The starting design is a 67-residue minibinder of three helices, set against strands and loops of UPF0339 protein SO_3888 from Shewanella oneidensis.

Target sequence: MSGWYELSKSSNDQFKFVLKAGNGEVILTSELYTGKSGAMNGIESVQTNSPIEARYAKEVAKNDKPYFNLKAANHQIIGTSQMYSSTAARDNGIKSVMENGKTTTIKDLT

Starting binder sequence: MSEIEQYIREYVRLKNAYPFENLDDETQQARSRAETAIARYQMGEESDEDALEEIREKLEAYAARVQ

The predicted pose of the binder on its target:
Amino acid sequence: MSGWYELSKSSNDQFKFVLKAGNGEVILTSELYTGKSGAMNGIESVQTNSPIEARYAKEVAKNDKPYFNLKAANHQIIGTSQMYSSTAARDNGIKSVMENGKTTTIKDLT
Amino acid sequence: MSEIEQYIREYVRLKNAYPFENLDDETQQARSRAETAIARYQMGEESDEDALEEIREKLEAYAARVQ
Repeated sequence: MSGWYELSKSSNDQFKFVLKAGNGEVILTSELYTGKSGAMNGIESVQTNSPIEARYAKEVAKNDKPYFNLKAANHQIIGTSQMYSSTAARDNGIKSVMENGKTTTIKDLT
Repeated sequence: MSEIEQYIREYVRLKNAYPFENLDDETQQARSRAETAIARYQMGEESDEDALEEIREKLEAYAARVQ
């Protein structure tokens, strides 16, 4: 089963989406949007940018756990990964977003 | 509304008021750090106390640059 996006409203009336892999794991979390149309444009940006390896910024959190951001061409962050236990796991997460990000399946939970 | 959620609402207001592409490089970086801190909170990977500390610090730095 391929991955999908889930569009939802956050607790303070803002919109967000996540990208899930086929096993249901959240592999990317969006920024917050004031409107649904902005969130839909964000999904399109992830679809466009996710196949491009150069758009992934590898990061290390304060607790030394690796993670990554996906960026648009202008360097704006369009999605953030979970924290991983190792750089190998983080690199597999990048591959998962690259494989699943082109999905056109969007579940609208709003 | 919790203190964290008040900061998040202000951040979203500021990013709508000050489009990313119109910011200088250092302000873009400050915004990106605030975005990352908020994303960490949204994923539930930190205690609320640690999340608040990080969000307050990063948002205040970003807000100071655009205001």

Every structure and outcome here is a computed prediction, not a laboratory measurement.

The binder's first helix lies against target Q14, E31, L32 and T34, and the following loop rests on target N74, H75 and Q76. Its second helix crosses target Y67, I77 and T80, while its third forms a salt bridge with target K62. Each design below is made from, and compared with, the best so far, called the parent.

## Design 1: R9Q, R40M, E57D

Binder R40, in helix 2, lies against target Y67 and hydrogen bonds to the target's S81 backbone. Binder R9 only grazes target N12 and Q14, as binder E57 does target K62.

This mutant's predicted classification is affinity-neutral, so the parent stays. M40 trades the hydrogen bond for contact with target M83, Q9 stays peripheral, and D57 has no steady partner. Binder E45 also loses its backbone bond to target M83, so added packing may merely offset lost bonds.

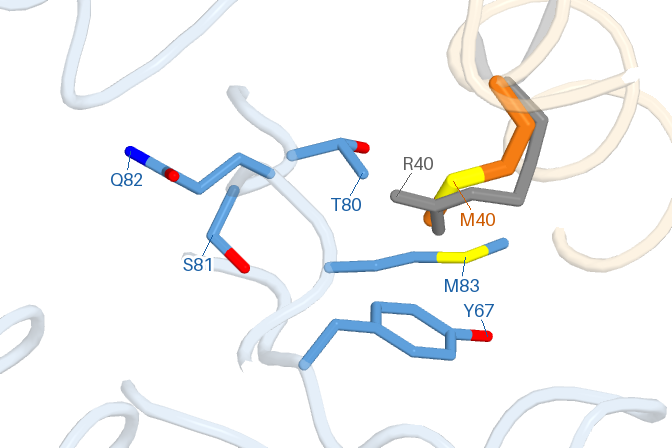
R40M beside target Y67, S81 and M83, with the old side chain gray, the new one orange and target residues blue. Here and below, any dashes link polar atoms that lie close in one sampled model; the discussion ignores those that don't recur across predictions.

## Design 2: N16D, E26R, R40F

Binder N16, in helix 1, hydrogen bonds to target T34. In helix 2, E26 has no steady partner and R40 meets target Y67 and S81.

With these substitutions engineered in, the target is predicted to find the binder a tighter partner, and all three carry forward. D16 keeps the bond and nestles against target T34, R26 stays free, and F40 spans target Y67, T80 and M83. An aromatic ring plausibly suits that largely nonpolar patch, though this design does not isolate its effect.

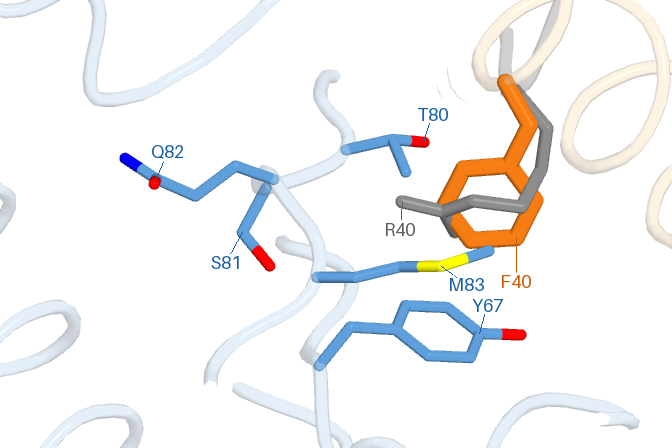
R40F beside target Y67, T80 and M83.

## Design 3: K15A, E21L, E45V

Binder K15, in helix 1, forms a salt bridge with target E31 and bonds to the target's L32 backbone. In the binder's loops, E21 brushes target N74 and E45 bonds to the target's M83 backbone.

The complex is predicted to hold together far less tightly than the parent's. The variant has no reliable placement, so its contacts cannot be read. Losing polar anchors at both K15 and E45 is a likely cause.

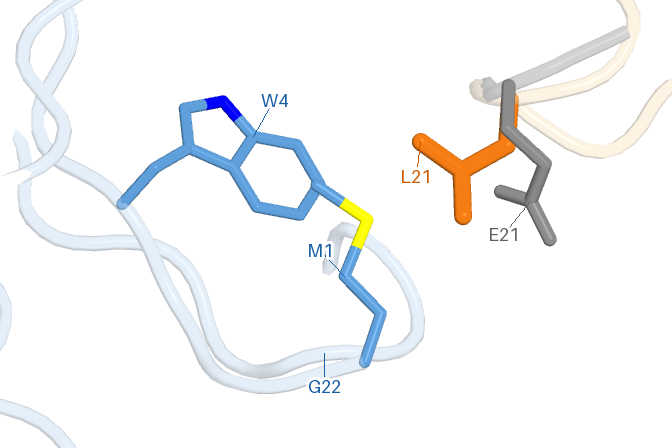
E21L near target M1, W4 and G22, with the old binder laid onto the new pose.

## Design 4: S32V, F40M, M43D

Along helix 2, S32 touches target I77, F40 covers target Y67, T80 and M83, and M43 meets target T29, T80 and S81.

Variant versus parent: the variant is predicted to bind far more weakly. Its position on the target is again uncertain. Methionine at 40 is tolerated in design 1, so suspicion leans toward M43D, which puts a charge at a packing site, though S32V may contribute.

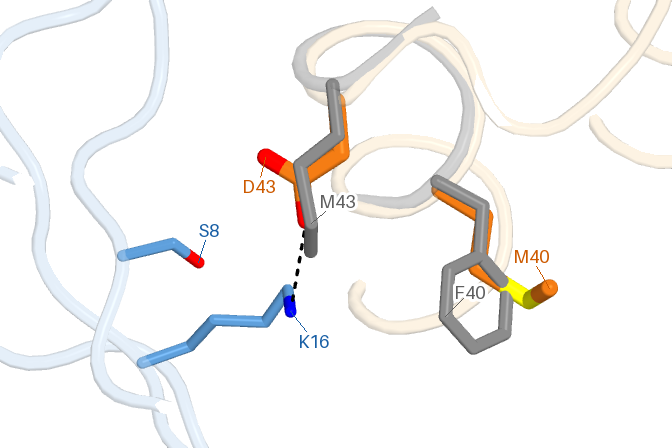
M43D and F40M near target S8 and K16, with the old binder laid onto the new pose.

## Design 5: M1L, I8H, E21S

These binder residues make only glancing contacts: terminal M1 with target N12, I8 in helix 1 with target Q14 and L32, and loop residue E21 with target N74.

The prediction classes this mutant as affinity-reducing. H8 makes a backbone hydrogen bond with target Q14 and leans on target L32, L1 stays marginal, and S21 loses touch. The contacts do not readily explain the decline, a reminder that a new hydrogen bond guarantees nothing.

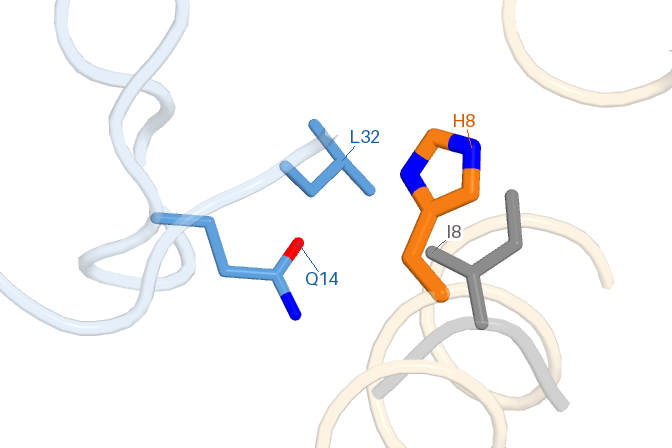
I8H beside target Q14 and L32.

## Design 6: D16N, T36V, F40R

Binder D16 bonds to target T34, while T36 and F40, a turn apart on helix 2, share target Y67.

Given these substitutions, the target is expected to find the binder an essentially unchanged partner. N16 and V36 keep those partners, and R40 regains the target's S81 backbone but lacks the ring's packing against target Y67 and T80. A neutral result like this can conceal opposing effects.

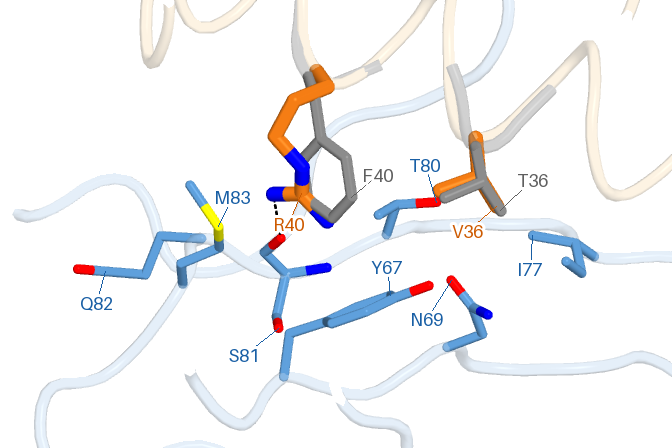
F40R and T36V beside target Y67, T80, S81 and M83.

## Design 7: V12Y, F20S, E35R

Binder V12, in helix 1, touches target L32, and loop residue F20 covers target N74, H75 and Q76. Binder E35, in helix 2, sits close to the like charge of target E31.

The modelled complex binds far less tightly than the parent's. Y12 bonds to the target's L32 backbone and R35 to target T80, but S20 scarcely reaches target Q76. Binder K15 loses its backbone bond, and binder R31 its salt bridge to target E31. Removing the F20 ring may be costly, and the larger side chains may displace their neighbors.

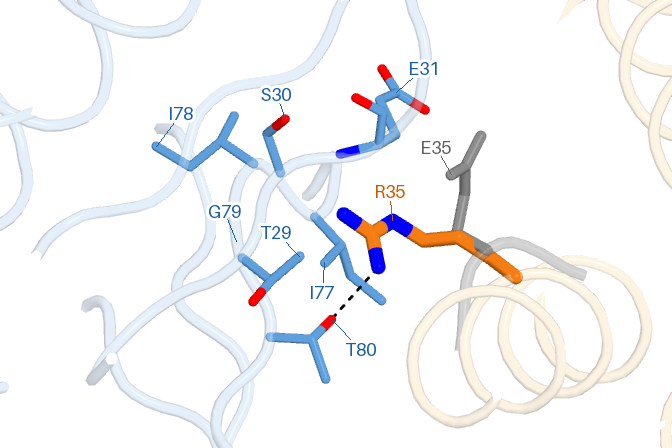
E35R beside target E31, I77 and T80.

## Design 8: D16S, R31H

Binder D16 bonds to target T34, and R31, in helix 2, pairs with target E31.

Set side by side, variant and parent are predicted to bind about the same. S16 only skims target T34, and H31 gives up the salt bridge for a faint touch on target Q76. Both original interactions seem dispensable here, perhaps because water readily replaces them.

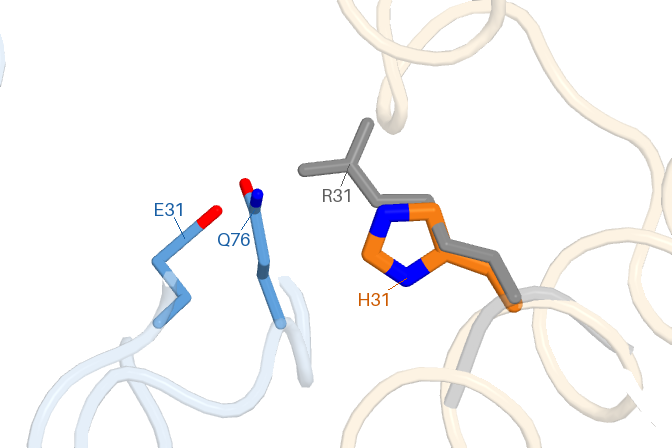
Binder R31H beside target E31 and Q76.

## Design 9: M1L, F40L

Binder M1 grazes target N12, and F40 lies across target Y67, T80 and M83.

The computed class for this mutant is affinity-neutral. L1 changes little, and L40 keeps target Y67 and M83 while losing T80. Leucine apparently supplies enough nonpolar bulk to stand in for the ring.

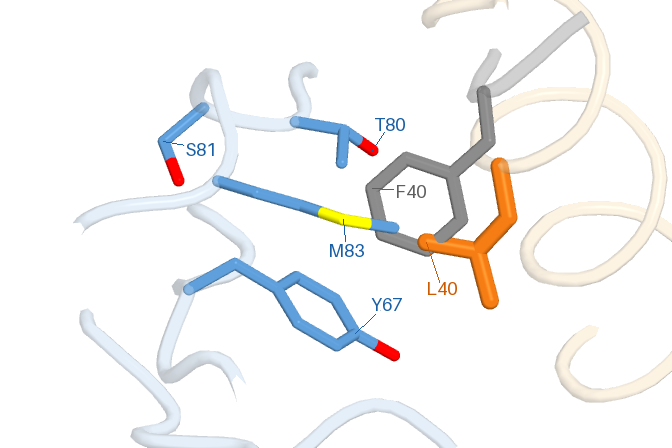
F40L beside target Y67, T80 and M83.

## Design 10: D16N, T36V

Binder D16 bonds to target T34, and T36 rests against target Y67.

If this pair is built in, the target is predicted to find the binder a far tighter partner, and the design becomes the parent. V36 still meets target Y67, N16 only brushes target T34, and binder R31 loses its salt bridge.

The contacts alone do not explain the gain, but valine replaces threonine's hydroxyl with a methyl, which probably suits the tyrosine ring better. This sequence also differs from design 6 only at position 40, isolating an advantage of phenylalanine over arginine.

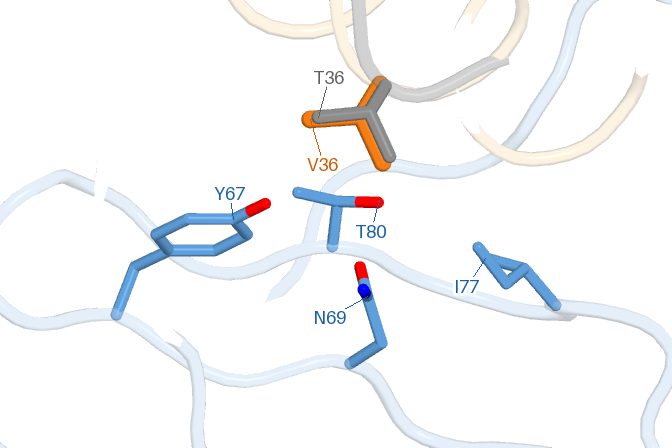
T36V beside target Y67, N69, I77 and T80.

## Design 11: R9D, A34V, L59V

Binder R9, in helix 1, just reaches target Q14. Neither A34 in helix 2 nor L59 in helix 3 steadily contacts the target.

This complex is expected to bind about as tightly as the parent's. D9 hydrogen bonds to target N12, and both valines stay off the interface. A bond at the rim may barely repay the cost of shedding water.

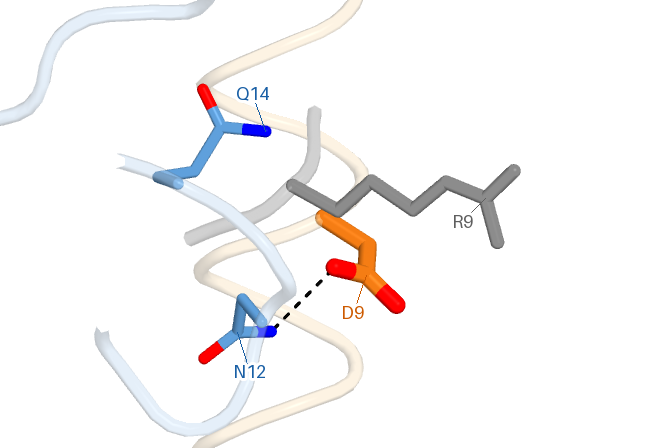
R9D beside target N12 and Q14.

## Design 12: E35Y, A39H

On helix 2, E35 lies against the similarly charged target E31, and A39 touches target T80.

Variant against parent: predicted binding is about the same. Y35 packs against target E31 and I77 and bonds to target T80 and the T29 and S30 backbone, while H39 bonds to the target's S81 backbone. However, binder K15 loses its salt bridge and backbone bond, which may cancel the gains.

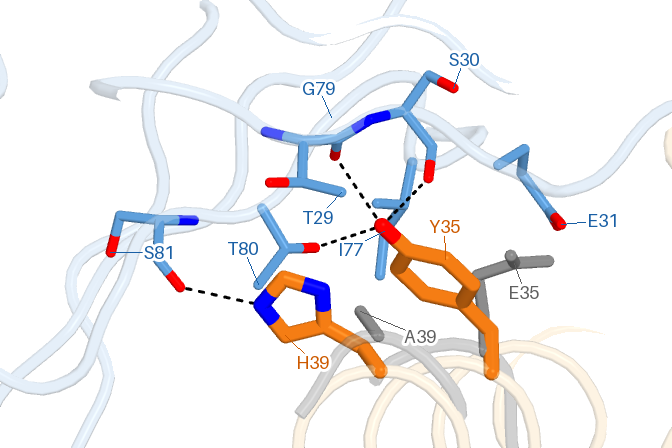
E35Y and A39H beside target T29, S30, E31, I77, T80 and S81.

## Design 13: R9D, E45M

Binder R9 grazes target Q14, and loop residue E45 touches target M83 and bonds to its backbone.

This mutant is predicted to be affinity-neutral. D9 bonds to target N12 and Q14, and M45 lies against target Q82 and M83 without the backbone bond. That bond therefore looks replaceable, which shifts suspicion in design 3 toward K15A without proving it responsible.

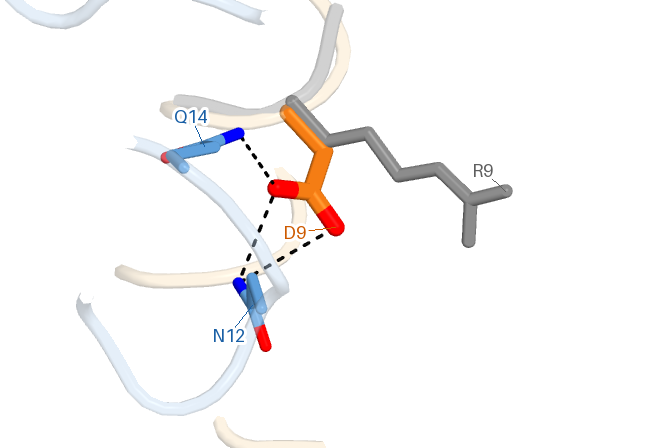
R9D with target N12 and Q14.

## Design 14: M1R, E46V

Binder M1 has no steady partner in this parent, and loop residue E46 only skims target M83.

With these changes installed, the target is expected to find the binder a looser partner. R1 remains free and V46 remains marginal, so the contacts offer no explanation.

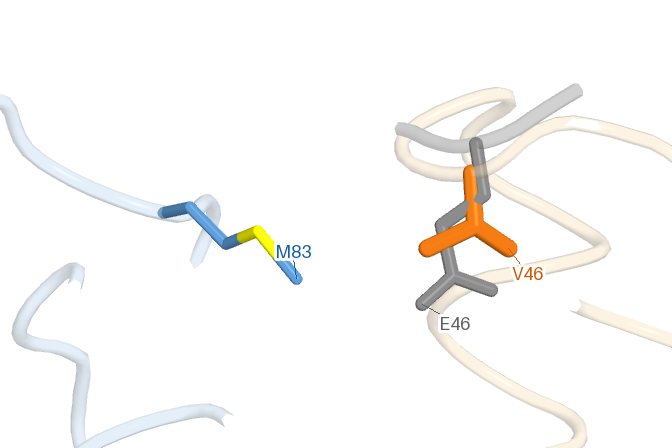
E46V beside target M83.

## Design 15: N16D, E35M

Binder N16 brushes target T34, and E35 still presses its negative charge against target E31.

The complex is predicted to bind more tightly than the parent's, and both substitutions carry forward. D16 restores the bond to target T34, and M35 packs against target E31 and I77. Binder Y11 now bonds to target E31, while binder K15 loses its salt bridge. Methionine plausibly relieves repulsion and suits the nonpolar isoleucine, though its effect is not separated from that of D16.

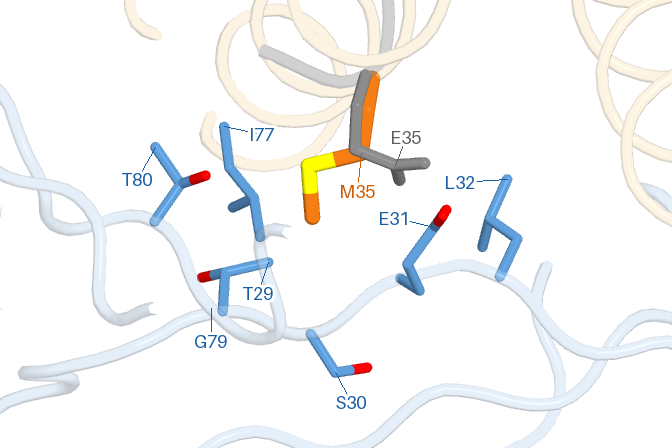
E35M beside target E31, I77 and T80.

## Design 16: M1R, Q42L

Binder M1 lightly touches target N12, and Q42, in helix 2, grazes target K16 and L32.

Compared with the parent, the variant is predicted to bind more weakly. L42 settles against target L32, R1 loses touch, and binder Y11 no longer packs against target E31. M1R appears in design 14 too, making it a suspect, but it is never tested alone and the contacts give no clear cause.

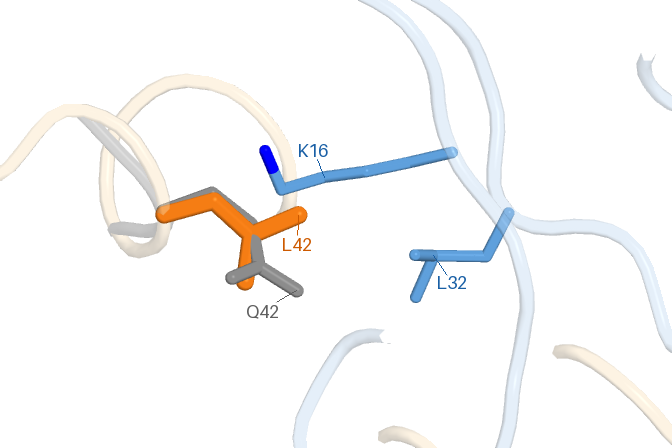
Q42L beside target K16 and L32.

## What this target wants

Design 15 is the best overall, with a confidently modelled interface and far better predicted binding than the start. It carries N16D, E26R, E35M, T36V and R40F, although R26 may be only a passenger.

Final binder sequence: MSEIEQYIREYVRLKDAYPFENLDDRTQQARSRAMVAIAFYQMGEESDEDALEEIREKLEAYAARVQ

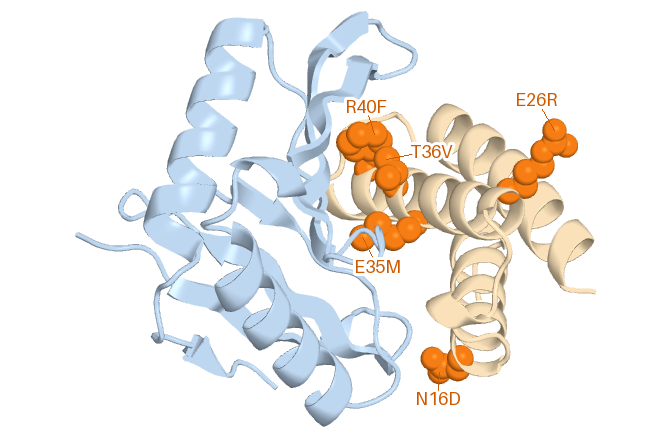
The whole final complex, with the target pale blue, the binder pale orange and side chains that differ from the start as orange spheres.

The predictions favor a nonpolar face on binder helix 2. Valine at 36 meets target Y67, phenylalanine at 40 covers target Y67, T80 and M83, and methionine at 43 lies against target T29 and T80 through Q82. Leucine appears tolerable at 40, whereas arginine fares worse than phenylalanine. At binder position 35, between target E31 and I77, flexible, uncharged methionine accompanies an improvement. Designs with tyrosine or arginine there bring none, so removing the negative charge does not assure a gain.

Around that face, the predictions favor keeping binder F20 on the target's N74 to Q76 loop, compact V12 against target L32, and K15 within reach of the target's L32 backbone, though each is tested only alongside other changes. Binder positions 9, 16 and 31 are more forgiving. The changes to be wariest of are a charge at binder position 43, shortened side chains at 15 or 20, and arginine at position 1. Extra hydrogen bonds at the rim bring no predicted benefit in the combinations tried, while matching the target's nonpolar patch appears to matter more.